Stepwise mutation of a nanobody against a Maricaulaceae DUF86 protein

The starting design is a 125-residue nanobody (VHH) that lays its CDRs and one framework face across several helices and a connecting loop of a DUF86 domain-containing protein from Maricaulaceae.

Target sequence: MSRRSDHDWLADVLAEATLLASAIDTVSIAQFRDDPILQRAVQHKLQTIGEAAGKTSDETLAAIPDVPWPQVRGMRNRIVHGYFGIDPKTIWRTAVEEVPALAKAVRAYLDRNA

Starting design: EVQLVESGGGLVQPGGSLRLSCAASGVTFRIIYMGWFRQAPGKGREFVATHSGFEGTTRTNYADSVKGRFTISRDNAGNSVYLQMNSLRAEDTAVYYCLFHELIPGSLFSAYKYWGQGTQVTVSS

Predicted starting complex, target first:
């Protein structure tokens, strides 16, 4: 029983990001706005991504400087403390536009350090 | 448009000190991340030190190779970052780059990113 490595945590980030992007790939903002269950599911996956990033060492995350890791790590706190103020359009755009960019950067890192 | 100006590089003897500075102008929103990276000849760019401040949390981190010798800091206005480099060694020779992340209002996973053009640090007898 070994502790999980930074590679393992980043693989979790990639897996969650990939599943999230797939789940909402064809979902319009209008559909997303009218689907509070999907909204909550997407928020939970964003939180999971943030938690896995939080378990990854700062040294490893610094090797992926194009990702704003402080914001990614802070996702859980923003969901817990403040999502009543985050509108569905912001959540949807994060999932559709920003999560794929995060996944691409993490995938590139894992490929280089396989 | 944000622009970064790096300064403080130069030639120094082993055991000496340098202080690097990186100042941002044209910043519209909050700078939430500042980092120093370096690239030695024939090597990839590597992490040296980072400072982030976001939602009341402040973190600083250093590469193992520089811990205890280098100190990252920022001014209170938040638009300048410094790297105090003490006890310099030949292996610290590299071009040093600063990186800033500027908050994008309404974004959860994105920031504007700015790289400096680099400043040369050479540690040689």
């Amino acid at each position: 029983m070994s502790r999980r490595s930074d590679h393992d945590w980043l693989a979790d980030v990639l897996a969650e990001a990939t599943l999230l992007a797939s789940a909402i790939d064809t979902v319009s903002i209008a559909q997303f706005r009218d689907d509070p269950i999907l909204q909550r599911a997407v928020q939970h996956k964003l939180q999971t991504i943030g938690e896995a990033a939080g378990k990854t060492s700062d040294e490893t995350l610094a090797a992926i400087p194009d990702v704003p890791w402080p914001q990614v790590r802070g996702m859980r706190n923003r969901i817990v403390h403040g999502y009543f103020g985050i509108d569905p359009k912001t959540i949807w755009r994060t999932a559709v536009e920003e999560v794929p960019a995060l996944a691409k950067a993490v995938r590139a890192y894992l490929d280089r350090n396989a | 448009e944000v622009q970064l100006v790096e300064s403080g590089g130069g030639l120094v003897q082993p055991g000496g000190s340098l202080r690097l500075s990186c100042a941002a102008s044209g910043v519209t929103f909050r700078i939430i991340y500042m980092g120093w990276f370096r690239q030695a000849p024939g090597k990839g760019r590597e992490f040296v030190a980072t400072h982030s401040g976001f939602e009341g949390t402040t973190r600083t981190n250093y590469a193992d190779s520089v811990k205890g010798r280098f100190t990252i800091s920022r001014d209170n206005a938040g638009n300048s970052v410094y790297l105090q480099m003490n006890s310099l060694r030949a292996e610290d020779t590299a071009v040093y780059y600063c990186l800033f992340h500027e908050l994008i209002p309404g974004s959860l996973f994105s920031a504007y990113k700015y790289w400096g053009q680099g400043t040369q640090v050479t540690v040689s007898s």

Numbering is sequential along each chain and follows no antibody scheme. All structures and binding outcomes here are computed, and none has been checked by experiment.

In CDR3, binder L108 and F109 lie against a largely nonpolar patch around target M75 and T94, while binder residues 107 to 110 hydrogen-bond to target E98. CDR1 and CDR2 cover target P70 and Q71, flanked by salt bridges from binder E55 to target R78 and from binder R59 to target D58. Binder F37, L99 and W115 surround target P65. Each step mutates the reference, meaning the best design so far, and is compared with it.

Step 1 is I32S/E55Y. Binder I32 rests on target Q71, and E55 pairs with target R78. Incorporating I32S/E55Y is predicted to reduce affinity sharply. No reliable pose emerges, so new contacts are unknown, but giving up a nonpolar contact and a salt bridge together is a plausible cause.

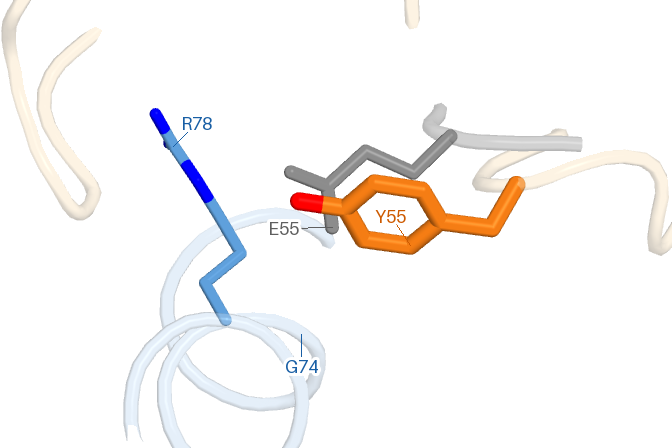
E55Y beside target G74 and R78, with the old side chain gray, the new one orange and target residues blue. Each close-up shows one of several predicted models, with close polar atoms joined by dashes; the text follows the consensus of the predictions, so the two can differ.

In step 2 the binder is altered by F54D/L99V, where F54 covers target P70, Q71 and R78, and L99 meets target P65. Its predicted grip is thereby greatly loosened. The variant cannot be placed with confidence, perhaps because both mutations withdraw nonpolar surface from target prolines.

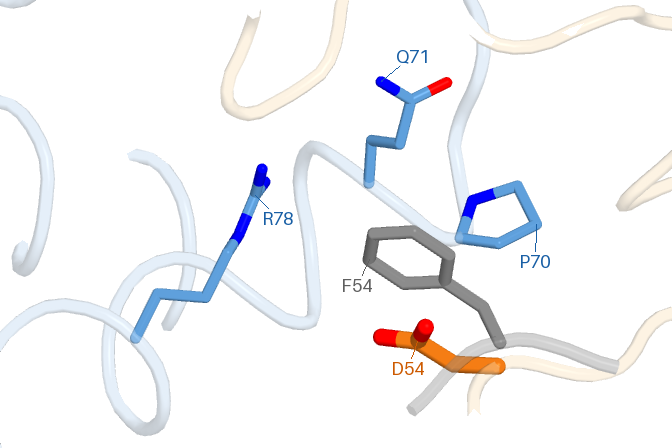
F54D laid onto the earlier design's pose, with target P70, Q71 and R78.

Step 3 is H101Y/S110I. Binder H101 hydrogen-bonds to the backbone of target P65, and S110 bonds to target Q71 and E98. The variant is predicted to bind much worse. Its pose is uncertain, but isoleucine lacks the hydroxyl that serine offers E98, and tyrosine may be too long to replace the histidine bond.

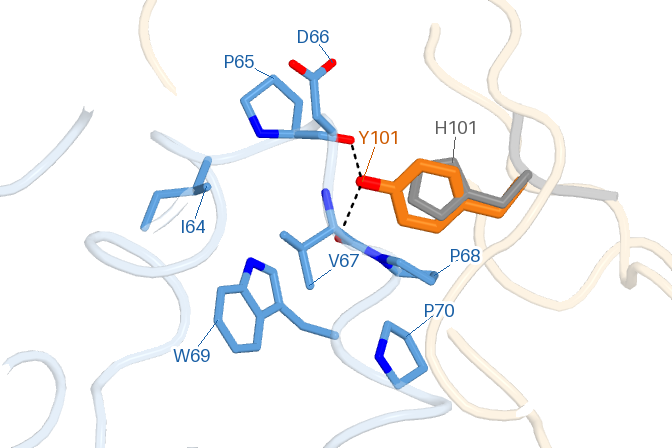
H101Y with target residues I64 through P70.

Step 4, S52R/F54Y, changes two binder residues that sit on target P70. Once these mutations are made, the modelled interaction is severely undermined. No trustworthy pose shows why, although a long arginine may crowd the site or be repelled by nearby target arginines.

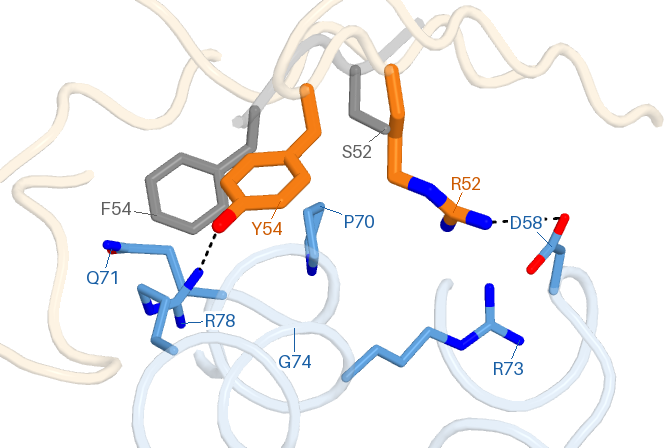
S52R/F54Y with target D58, P70, Q71, R73 and R78.

Step 5 is F54L/L108F. Binder F54 spans target P70, Q71 and R78, while L108 contacts target M75, T90 and T94. Predicted binding after the change is worse than that of the reference. F108 additionally reaches target R78 and I91, but L54 only grazes the surface and binder E55 loses its salt bridge. The CDR2 losses seem to outweigh any CDR3 gain.

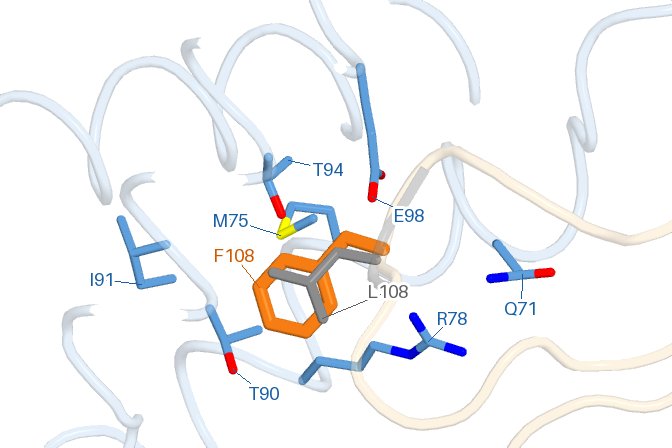
L108F with target M75, R78, T90, I91 and T94.

Step 6 is L103E/S107R. Binder L103 only brushes target Q71, and S107 hydrogen-bonds to target E98. Predicted binding with L103E/S107R improves, and the variant becomes the reference. R107 forms salt bridges with target E97 and E98 and lies against target R93 despite their like charges. Since E103 remains peripheral, the arginine's match to the acidic pair is the likelier source of the gain.

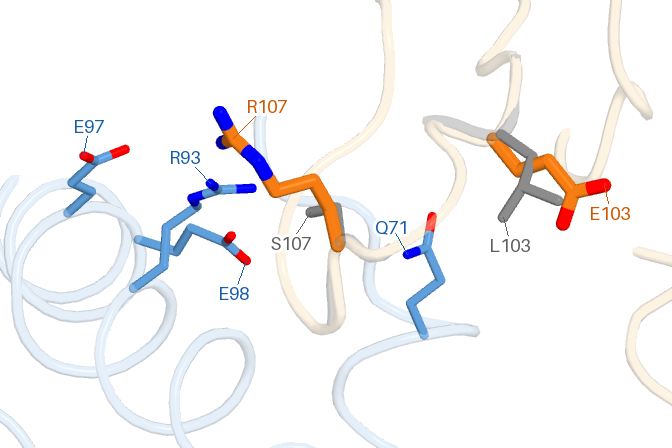
L103E/S107R with target Q71, R93, E97 and E98.

Step 7 is L108F/S110Y. In the new reference, binder L108 touches target M75, R78, T90 and T94, and S110 bonds to target Q71 and E98. Incorporating the pair is expected to reduce affinity. Y110 leans on E98 without the serine's hydrogen bonds, and F108 loses T94, suggesting that two rings keep this turn from seating closely.

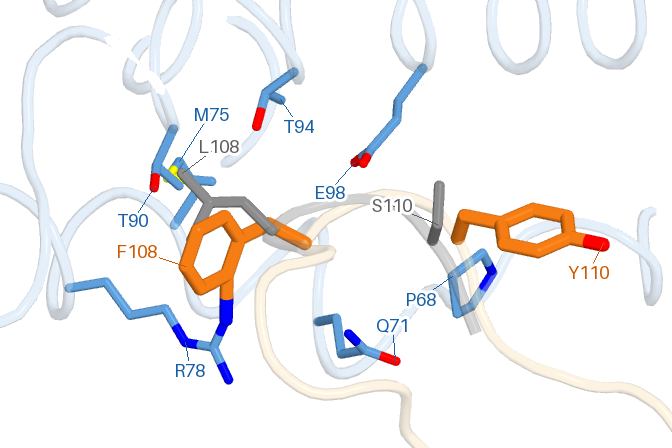
L108F/S110Y with target Q71, M75, R78, T90, T94 and E98.

In step 8 the binder is altered by L108V/S110W, replacing the same leucine on target M75 and serine on target E98. Its modelled grip is loosened considerably. V108 falls short of target R78 and T90, while W110 reaches target A101 but offers E98 no side-chain hydrogen bond. The distant salt bridge from binder R59 to target D58 also disappears, which may mean that the whole nanobody shifts.

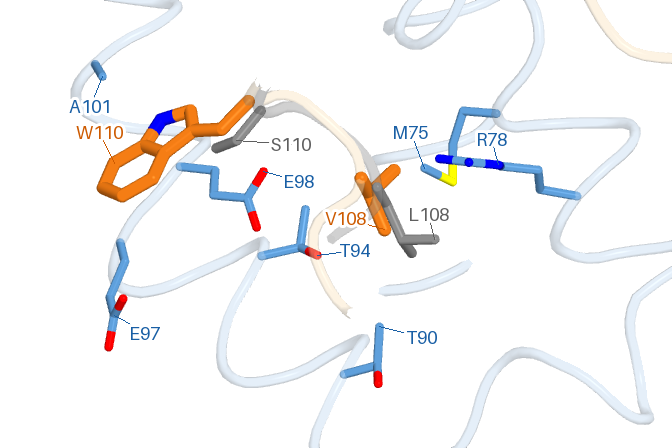
L108V/S110W with target M75, R78, T90, T94, E98 and A101.

Step 9 is G53D/G106A. Binder G53 has no stable target contact, and G106 skims target T90. The variant is predicted to bind better, and it is carried forward as the reference. The contacts do not explain the gain, as neither new residue engages the target more than the glycine it replaces.

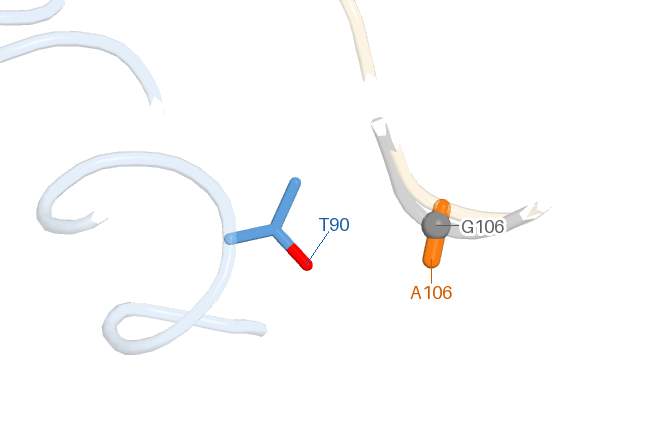
G106A beside target T90.

Step 10 is S110N/K113D. Binder S110 bonds to target Q71 and E98, and K113 lies against target D66. Once the pair is introduced, the predicted interaction is badly undermined. No dependable pose results. Repulsion between D113 and target D66 is a reasonable suspect, though asparagine may also disturb the bonds to E98.

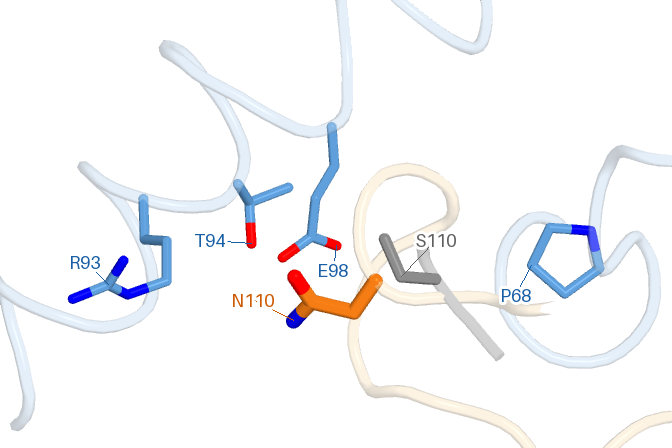
S110N laid onto the earlier design's pose, with target P68, R93, T94 and E98.

Step 11 is E55D/L108E. Binder E55 pairs with target R78, and L108 occupies the patch around target M75. Computed binding afterwards is far worse than that of the reference, and the pose is unresolved. A carboxylate at 108 would probably be costly to bury, especially near target E98, and the shorter D55 may not reach its partner.

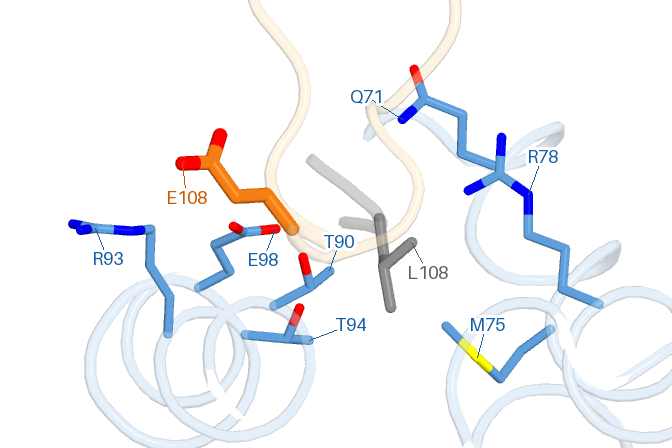
L108E laid onto the earlier design's pose, with target M75, R78, T90, T94 and E98.

Step 12, E55W/L108T, replaces the same partners of target R78 and M75. Predicted binding with this pair worsens greatly. Again the binder has no clear placement. Tryptophan cannot form the salt bridge and threonine offers less nonpolar surface than leucine, so both may contribute.

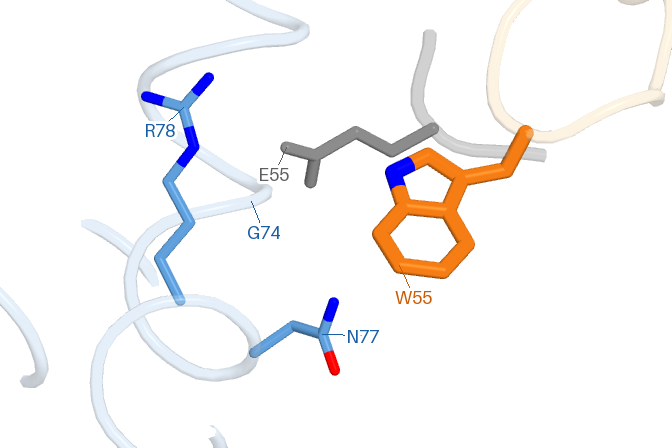
E55W laid onto the earlier design's pose, with target G74, N77 and R78.

Step 13 is H101M/L108T. Binder H101 bonds to the backbone of target P65, and L108 touches target M75, R78, T90 and T94. Incorporating these mutations is predicted to reduce affinity. M101 trades its hydrogen bond for contact with target P68. T108 keeps M75 and hydrogen-bonds to T94 but loses R78 and T90, and the new bond apparently does not repay the losses.

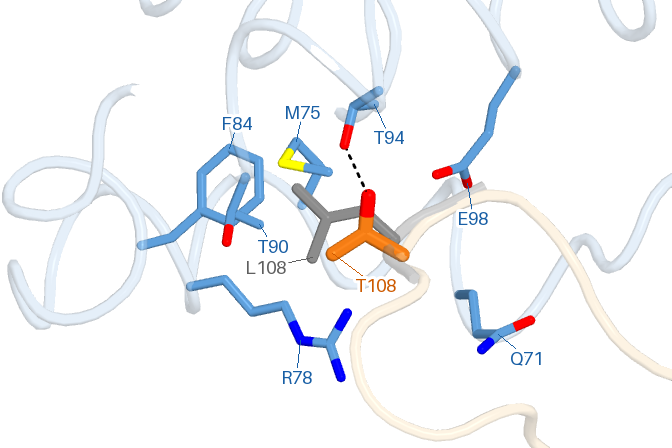
L108T with target M75, R78, T90, T94 and E98.

In step 14 the binder is altered by A106G/F109L. A106 skims target T90, while F109 reaches deep among target L46, I49, V72, M75, V99 and L102. The predicted grip is tightened, making this variant the reference. The restored G106 forms a backbone hydrogen bond to target R93. L109 keeps target V72, M75, T94 and E98 but gives up the deeper contacts. A smaller anchor may let the loop settle more comfortably, although the two mutations are not tested apart.

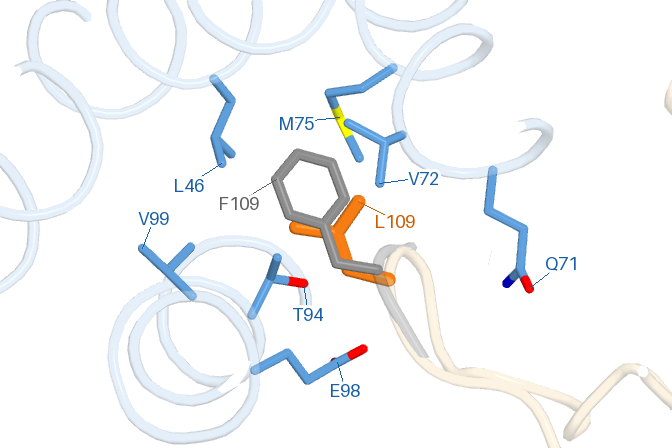
F109L with target L46, V72, M75, T94, E98 and V99.

Step 15 is F54Y/L109F. Binder F54 now rests on target P70 and Q71, and L109 on target V72, M75, T94 and E98. The variant is expected to bind worse. Y54 adds a hydrogen bond to target R78 and F109 regains target V99 and L102, but binder R107 loses its backbone bond to Q71. The extra contacts may come at the expense of CDR3 geometry.

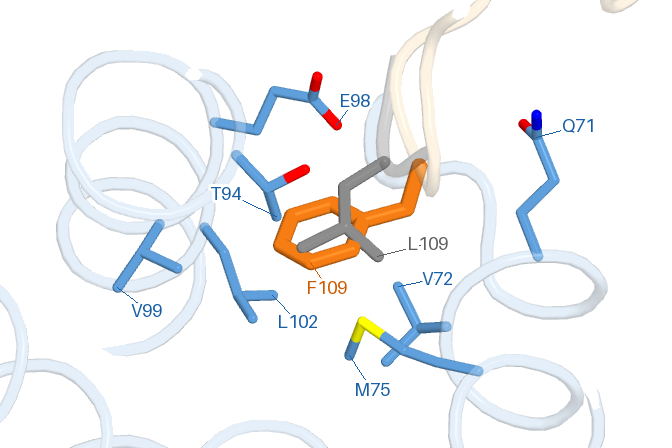
L109F with target Q71, V72, M75, V99 and L102.

Step 16 is L109I/S110Q. Binder L109 sits by target V72 and M75, and S110 bonds to target Q71 and E98. Once both mutations are made, the modelled interaction is preserved at about the level of the reference, which is retained. I109 extends to target V99 and L102, whereas Q110 touches E98 without hydrogen-bonding to it and binder L108 loses M75. Gains and losses may roughly cancel.

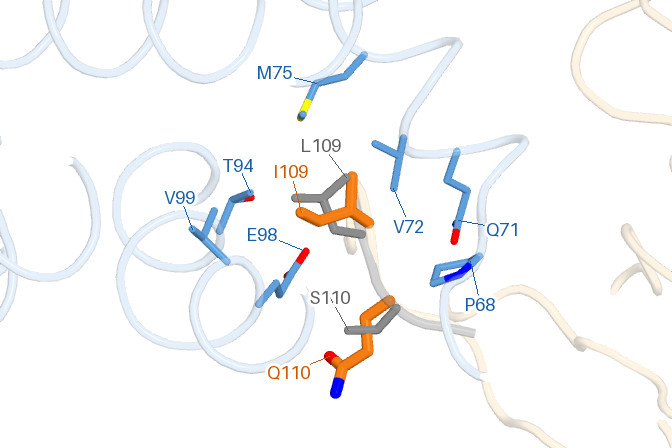
L109I/S110Q with target Q71, V72, M75, E98 and V99.

Step 17 is R107I/L108R. Binder R107 forms a salt bridge with target E97, and L108 covers the patch around target M75. Predicted binding after the change is far worse than that of the reference. The loop rearranges, with I107 moving onto M75 and R108 pairing with target E98, while binder L109 and S110 each lose a contact with E98. Each new side chain appears to seek the site that suits its chemistry, pulling the loop out of register.

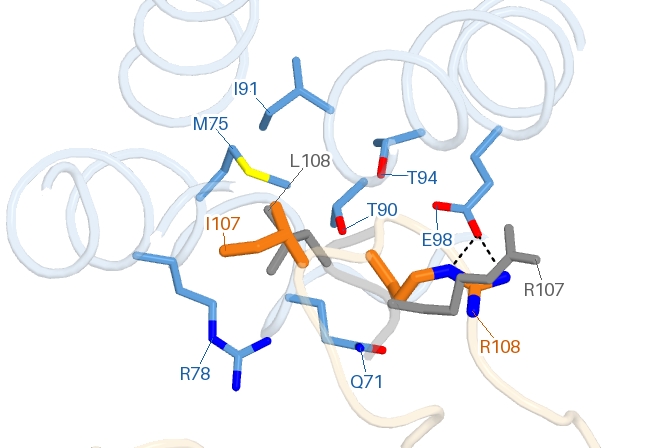
R107I/L108R with the old binder laid onto the new pose, showing target M75, I91, T94 and E98.

Step 18 is E55D/L109F. Binder E55 pairs with target R78, and L109 contacts target V72 and M75. Computed binding with E55D/L109F worsens. F109 again reaches target L46, I49, V99 and L102, but D55 scarcely meets R78, and binder L108 loses touch with that arginine too. Aspartate seems too short for the salt bridge, and the deeper ring does not rescue the variant.

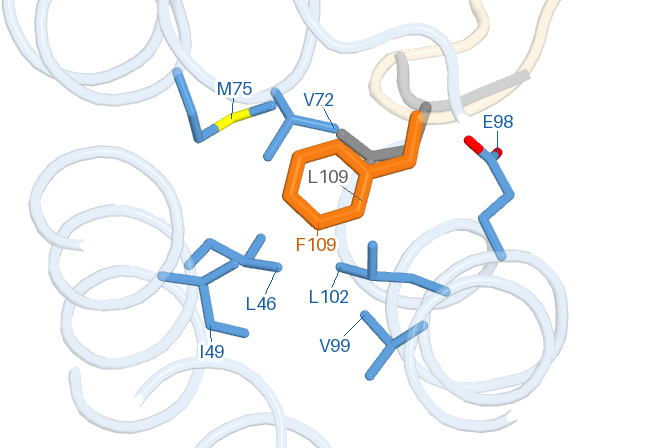
L109F with target L46, I49, V72, M75, V99 and L102.

Step 19 is G106E/R107S. The backbone of binder G106 bonds to target R93, and R107 pairs with target E97. Incorporating the pair is expected to reduce affinity. E106 forms no salt bridge with R93, and although S107 bonds to target E98, binder S110 stops doing so. Losing the pairing with E97 probably contributes, in agreement with step 6.

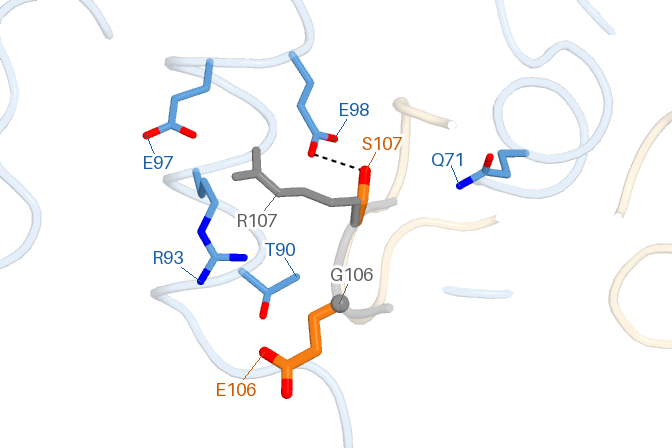
G106E/R107S with target Q71, T90, R93, E97 and E98.

The best design overall is the reference established in step 14. It carries G53D/L103E/S107R/F109L, has a confidently modelled interface, and is predicted to bind far better than the start.

Final design: EVQLVESGGGLVQPGGSLRLSCAASGVTFRIIYMGWFRQAPGKGREFVATHSDFEGTTRTNYADSVKGRFTISRDNAGNSVYLQMNSLRAEDTAVYYCLFHEEIPGRLLSAYKYWGQGTQVTVSS

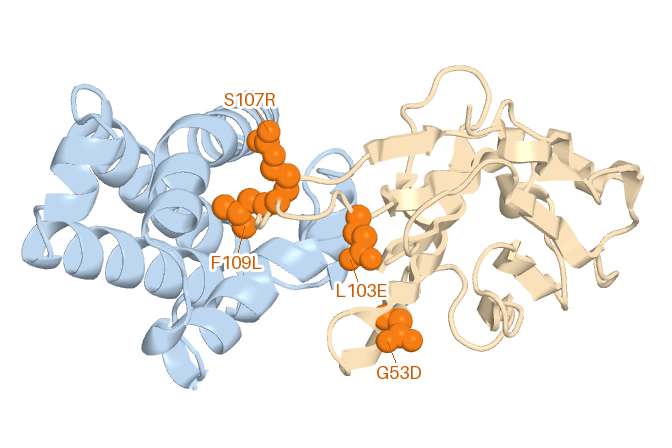
The whole final complex, with the target pale blue, the binder pale orange and side chains that differ from the start as orange spheres.

Because mutations always come in pairs, preferences at single positions are inferences. The predictions favor an interface centred on binder residues 106 to 110, with arginine at 107 facing target E97 and E98, and leucine at 108 covering target M75, T90 and T94. They favor a medium aliphatic residue at 109 against target V72 and M75, with glycine at 106. Serine at 110 supplies hydrogen bonds to E98, although glutamine is tolerated alongside I109. Around this core, they favor keeping binder F54 on target P70 and Q71, a full-length glutamate at 55 for target R78, and H101 bonded to target P65, which nonpolar binder residues also enclose.

The changes to avoid, on these predictions, are charged, smaller or aromatic replacements at binder position 108, bulky hydrophobic residues at 110, an acid at 113 beside target D66, and a reversed order of charged and nonpolar residues at 107 and 108. Deeper burial alone does not predict tighter binding to this target, and it seems to matter more that CDR3 stays seated and the flanking salt bridges stay intact.